# Fitting a minibinder to an NTF2 family protein

How does a small helical protein grip a surface where charges sit beside aromatic and aliphatic side chains? Our target, a nuclear transport factor 2 family protein from Chloroflexota, poses this problem across a helix and neighboring strands.

Target: MNNSVEEATESYYRWLHAFNSRDIDGMLEEMHFPHIRISGQNEIQVWNSRDDQIVRHDGMTERLRSEDWIQTVTSDLRAVQEGPDKVHLAMTQHRRNREGRNYNIFDTLWIFTREHGKWGVRFRSSFQFGSSEVGSDGN

Starting binder, 65 residues: MTYFEELMEFYESLTEEQKEEAREFLREHYAEEGADNIFEVLEKMSEKQMRQVFYSVKAQVKLVK

Predicted structure:
Amino acid sequence: MNNSVEEATESYYRWLHAFNSRDIDGMLEEMHFPHIRISGQNEIQVWNSRDDQIVRHDGMTERLRSEDWIQTVTSDLRAVQEGPDKVHLAMTQHRRNREGRNYNIFDTLWIFTREHGKWGVRFRSSFQFGSSEVGSDGN
Amino acid sequence: MTYFEELMEFYESLTEEQKEEAREFLREHYAEEGADNIFEVLEKMSEKQMRQVFYSVKAQVKLVK
């Protein structure tokens, strides 16, 4: 079955695998630019191009390591709205440390679009359950 | 055919290594504390929930090799 929800799900898990491996090229393959994220504090974060993601990648890796992060795990993934070229995936992401504890858990909505035959995430909106935020260290 | 039946058919087509990886994924993402049998948990899910689980397992298996 090659419906839009399946395609977006595959794109999401390819992105997540790359994220957990700190594989910048794999992440870029699953993203559209400009890319927009609304943080848990309702701040707009913008990556205007692939280069913006690339230059920020090592900083994010350092923040994850400083949190004793080893992987991000997803639960409750579901398509809350779907169309042939756009899918809204809602899910809970859990940042897990090497002791197996989910130390940062938050809900997030990802908007995937099919553009010129390619699926990728254009927009993310995340809630905040702890002090950590994507693109912010919150401490 | 229900999505649970589709998942089980897909699962039974996997190599033993792939089956072990699929079980680990399912337990990490869907197991309740104290659940002994992940497929017992999955069997109780709605068709919409199982559609997503089926897509997620397929995506995960493709990534593992």

All structures and effects here come from computation, not experiment. Each variant swaps binder residues in the template, the best design so far.

## Y3H+F25Y

Problem: Is predicted binding worse or better with Y3H+F25Y?

Solution: Much worse. In the template, Tyr3 touches target Met1 and Phe25 meets target Tyr13. Both swaps add polarity, but the variant cannot be placed reliably, and neither can be singled out.

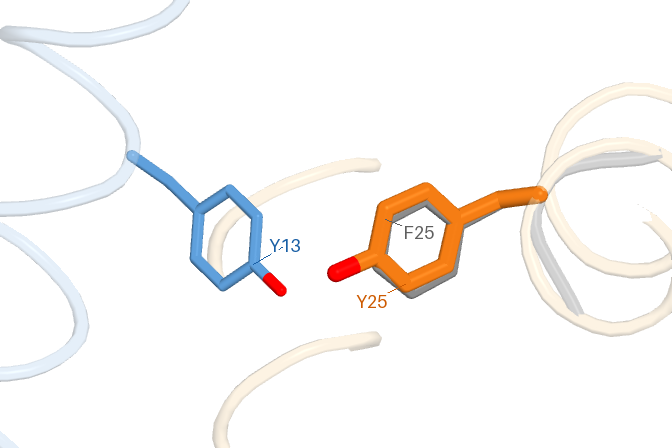
F25Y overlaid on the template pose near target Tyr13, with the old side chain gray, the new orange and target residues blue. The close-ups each come from a single predicted structure, whose polar contacts are dashed; the description keeps to bonds found in a majority of the models.

## F54W+Y55E

Problem: What does F54W+Y55E do to the modelled interaction?

Solution: It loosens it greatly, leaving the pose uncertain. Phe54 has no steady contact, while Tyr55 covers target Met1, Asn3, Val5, Glu6 and Thr9. A glutamate might repel Glu6.

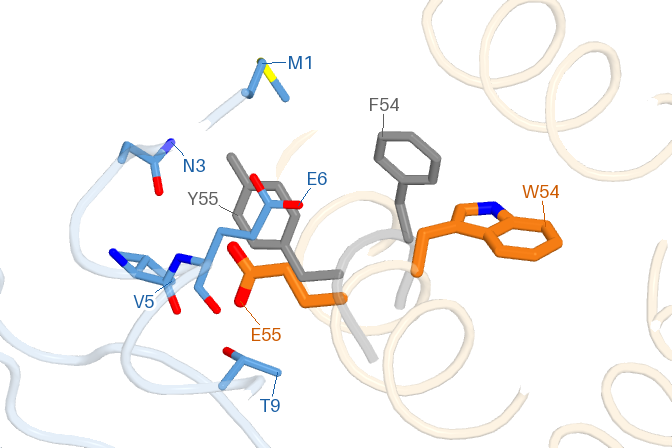
F54W+Y55E overlaid on the template pose near target Val5, Glu6 and Thr9.

## R51Q+A59S

Problem: Is it true that R51Q+A59S leaves predicted binding unaffected?

Solution: No, it drops sharply, and no dependable pose emerges. Glutamine cannot keep Arg51's salt bridge to target Glu82, and serine adds a hydroxyl where Ala59 nestles against target Glu10 and Tyr13. Either could matter.

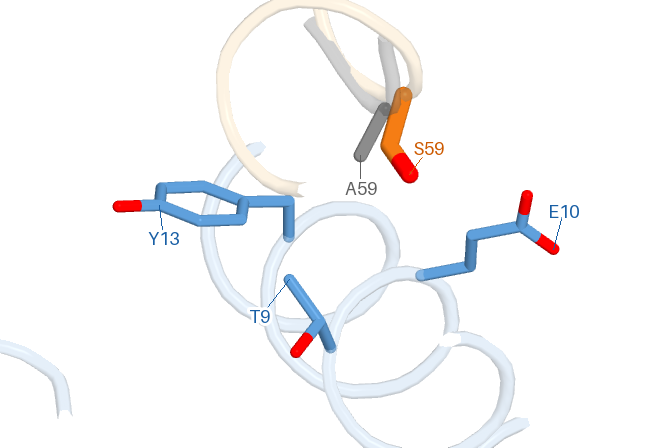
A59S overlaid on the template pose near target Glu10 and Tyr13.

## Q52Y

Problem: Would you call Q52Y a gain or a loss for predicted binding?

Solution: Seemingly a loss. Gln52 hydrogen-bonds to target Thr9 and lies against Leu77 and Arg78. A rigid ring may not fit there, though the variant's placement is uncertain.

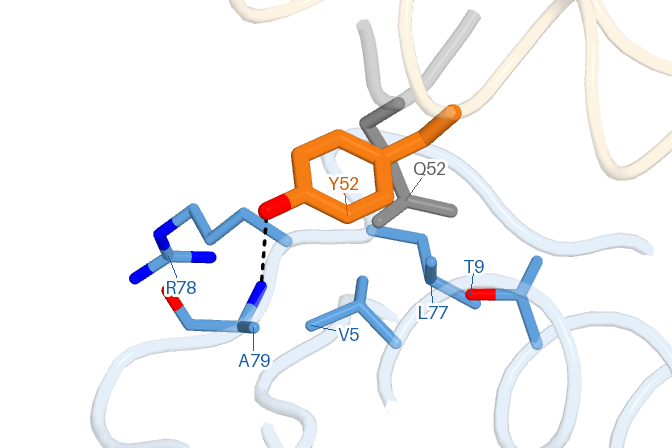
Q52Y near target Thr9, Leu77 and Arg78.

## Q52R

Problem: Is computed binding worse or better with Q52R?

Solution: Far worse, with no trustworthy pose. Arginine is longer than glutamine and brings positive charge near target Arg78, so crowding or repulsion is plausible.

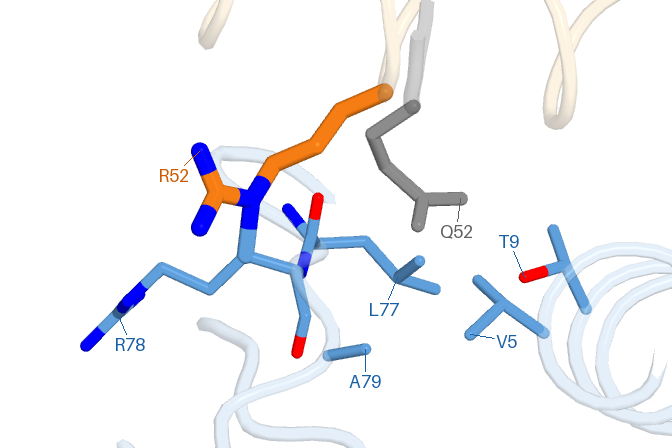
Q52R near target Thr9, Leu77 and Arg78.

## Q52F+S56I

Problem: Say what Q52F+S56I does to the predicted interaction.

Solution: It loosens it severely, and the docking becomes doubtful. Phenylalanine forfeits the hydrogen bond to target Thr9, while isoleucine enlarges Ser56, which already touches target Tyr13. Both may add too much bulk.

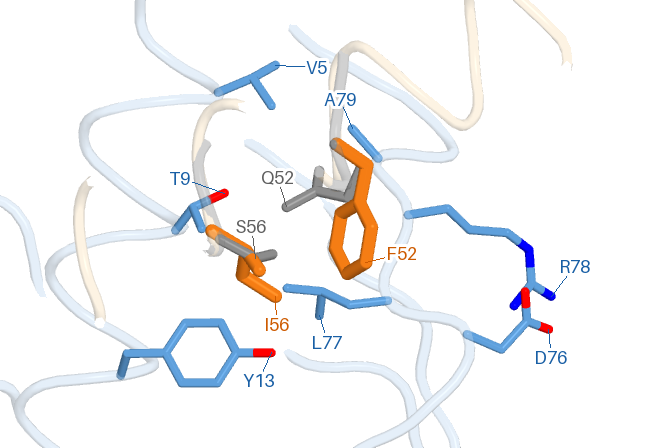
Q52F+S56I overlaid on the template pose near target Thr9, Tyr13 and Leu77.

## Y3N+L63I

Problem: Does Y3N+L63I leave modelled binding unaffected?

Solution: No, it falls. Asparagine removes the ring touching target Met1, and isoleucine reshapes Leu63, which rests on target Tyr13, Arg14 and His17. Without a reliable pose, the cause stays open.

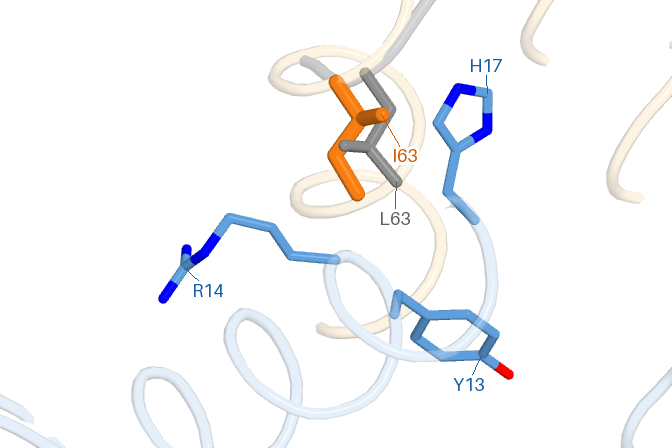
L63I near target Tyr13, Arg14 and His17.

## Y55N

Problem: In your view, is Y55N a predicted gain or loss?

Solution: Seemingly a heavy loss, with the pose unresolved. Replacing the ring with a polar amide may poorly suit the nonpolar parts of target Val5 and Thr9.

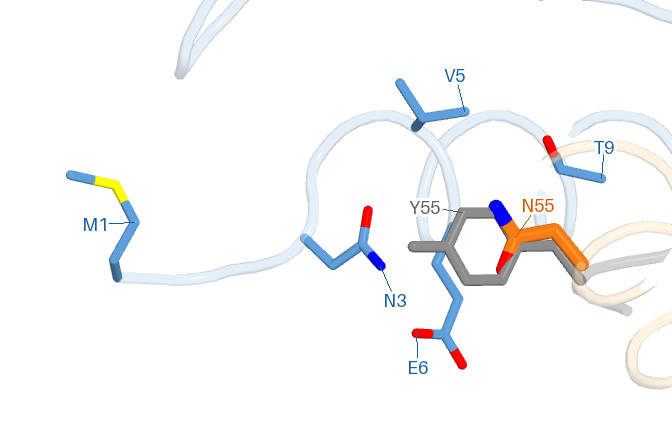
Y55N near target Val5, Glu6 and Thr9.

## E28Q+H29Q

Problem: Is predicted binding worse or better with E28Q+H29Q?

Solution: Better, and this becomes the template. Gln28 gives up Glu28's salt bridge to target Arg96 and leans on Val73. Gln29 loses His29's contact with Val73 but keeps the hydrogen bond to target Thr74's backbone. Neutral amides may suit this strand, though the swaps' contributions cannot be separated.

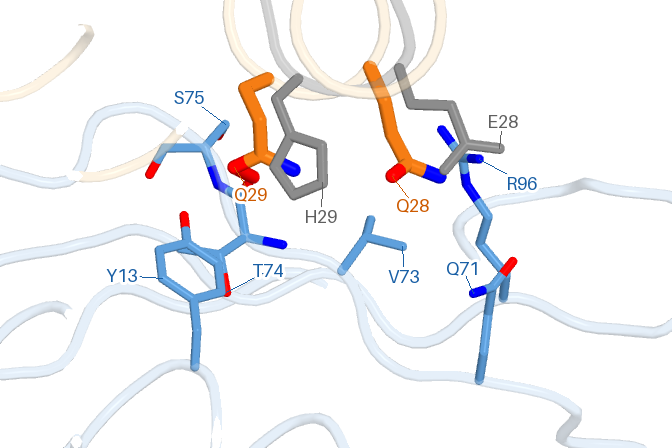
E28Q+H29Q near target Val73, Thr74 and Arg96.

## Q29H+Y55N

Problem: What does Q29H+Y55N do to the computed interaction?

Solution: It loosens it greatly, and no clear pose remains. Histidine returns to the position facing target Thr74, while asparagine replaces the ring over target Val5, Glu6 and Thr9. Y55N was costly alone and could account for this.

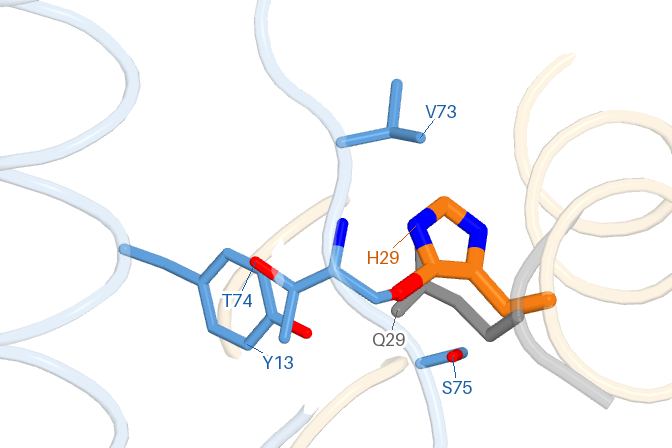
Q29H near target Val73 and Thr74.

## Y55L

Problem: Is it true that Y55L leaves predicted binding unaffected?

Solution: No, it drops. Leucine keeps contact with target Val5 and Glu6 but misses Thr9, while binder Arg51 picks up Val5. Hydrophobicity alone seems insufficient here.

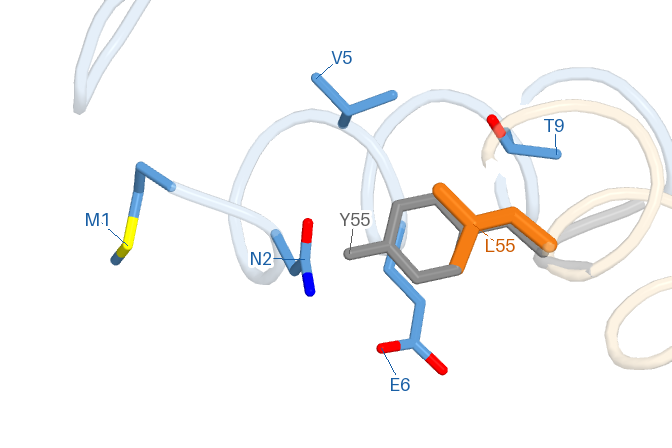
Y55L near target Val5, Glu6 and Thr9.

## A59V+Q60A

Problem: Would you judge A59V+Q60A a gain or a loss for modelled binding?

Solution: Seemingly a large loss. Val59 still meets target Glu10 and Tyr13, but Ala60 loses Gln60's glancing contact with Tyr13, and binder Leu63 parts from target Arg14. Valine may wedge the helices apart, though it is not tested alone.

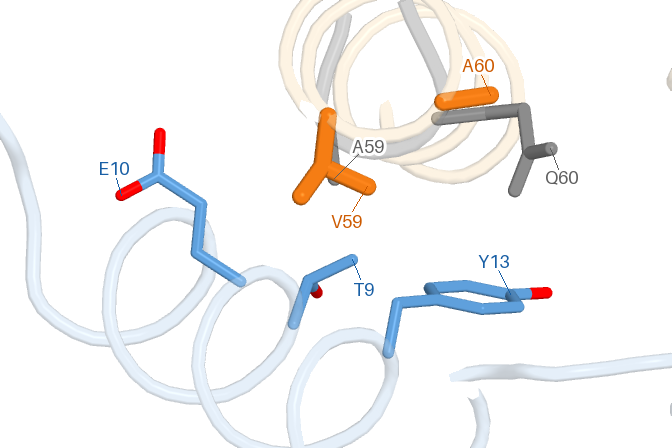
A59V+Q60A near target Glu10 and Tyr13.

## A31P+Q52V

Problem: Is computed binding worse or better with A31P+Q52V?

Solution: Better, so both swaps carry forward. In a binder loop, Pro31 grazes target Ser75, where alanine had no steady contact. Val52 keeps target Leu77 but gives up the Thr9 hydrogen bond and Arg78 contact.

Nearby, binder Gln49 gains a hydrogen bond to Leu77's backbone, Tyr55 gains one to target Asn3, and Arg51 touches target Val5. Compact valine may allow closer seating than the larger residues tried, although proline could also contribute.

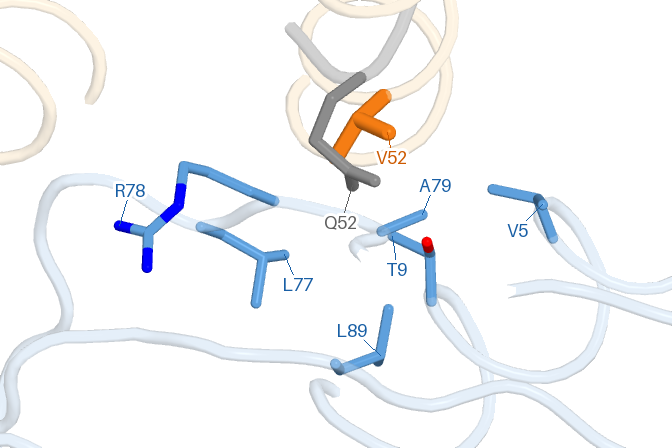
Q52V near target Thr9, Leu77 and Arg78.

## Q28W+L63I

Problem: Say what Q28W+L63I does to the modelled interaction.

Solution: It loosens it. Gln28 touches target Arg96 in this template, and tryptophan adds Val73. Ile63 retains leucine's partners, target Tyr13, Arg14 and His17. These contacts do not explain the decline.

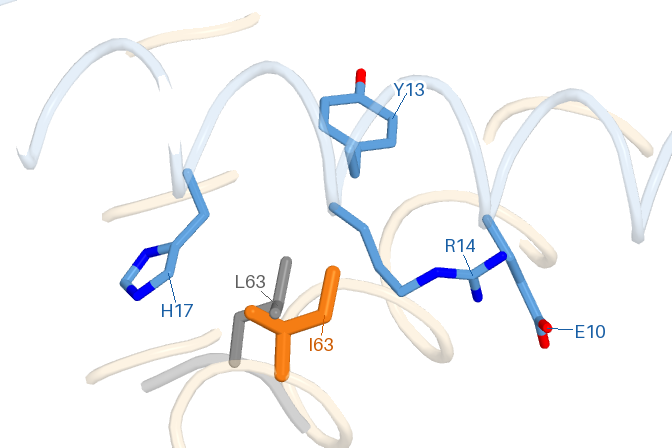
L63I near target Tyr13, Arg14 and His17.

## Q29E+A59G

Problem: Does Q29E+A59G leave predicted binding unaffected?

Solution: No, it falls steeply, with no convincing pose. Gln29 here hydrogen-bonds to target Tyr13 and the Thr74 backbone, and its main chain pairs with target Asp76. Glutamate lacks the amide's donor and might repel Asp76. Glycine removes Ala59's methyl from target Glu10 and Tyr13 and may destabilize the binder helix.

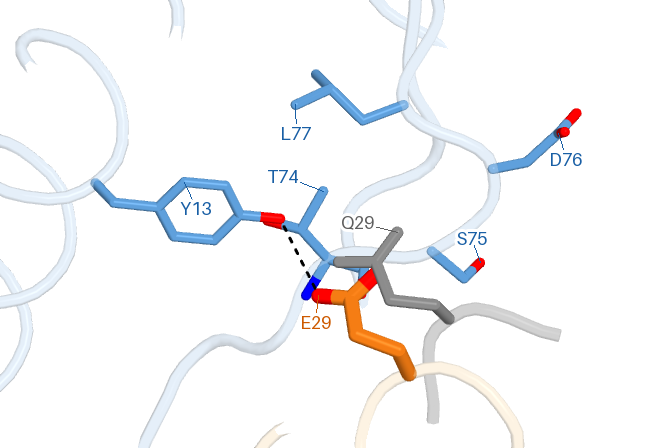
Q29E near target Tyr13, Thr74 and Asp76.

## Y55A

Problem: Would you kindly tell me whether Y55A is a predicted gain or loss?

Solution: Seemingly a gain, and it is kept. Alanine loses tyrosine's contacts with target Asn3 and Val5 but retains Glu6 and Thr9. Binder Lys48 now hydrogen-bonds to target Ala79's backbone, and Arg51 forms a salt bridge with Glu6. Meanwhile, binder Lys58 and Lys62 lose their salt bridges to target Glu6 and Glu10, and Ala59 leaves Glu10.

A small, helix-favoring residue may let the helix reseat in a way glutamate, asparagine and leucine do not, though those were tried on earlier templates.

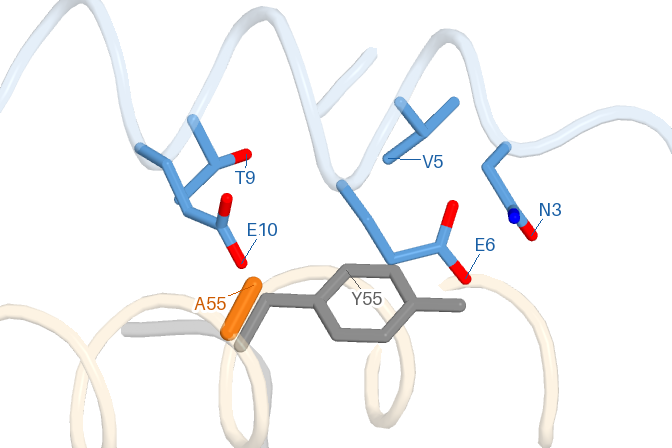
Y55A near target Asn3, Val5, Glu6 and Thr9.

## What this target wants

The best design carries E28Q+H29Q+A31P+Q52V+Y55A. It has a confidently modelled interface and is predicted to bind far better than the start.

Final binder: MTYFEELMEFYESLTEEQKEEAREFLRQQYPEEGADNIFEVLEKMSEKQMRVVFASVKAQVKLVK

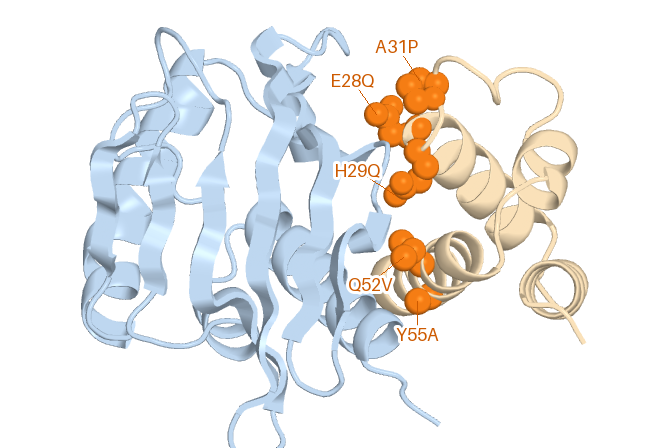
The final complex, with target pale blue, binder pale orange and changed side chains as orange spheres.

The predictions favor compact residues along the binder's fourth helix: Val52 against target Leu77 and Arg78, Ala55 against Glu6 and Thr9, and Ser56 and Ala59 against Tyr13. The larger hydrophobic residues Phe25 and Leu63 also meet Tyr13.

Polar groups surround this core. Binder Arg51 supplies positive charge to target Glu6 and Glu82, while Lys48 and Gln49 hydrogen-bond to the target backbone. Neutral amides are favored as a pair at 28 and 29, with Gln28 against target Val73 and Gln29 bonding to Tyr13.

The predictions argue against long or aromatic replacements at 52, and asparagine or leucine at 55. More tentatively, since these swaps came in pairs, they discourage acids at 29 and 55, isoleucine at 63, and replacing Ala59.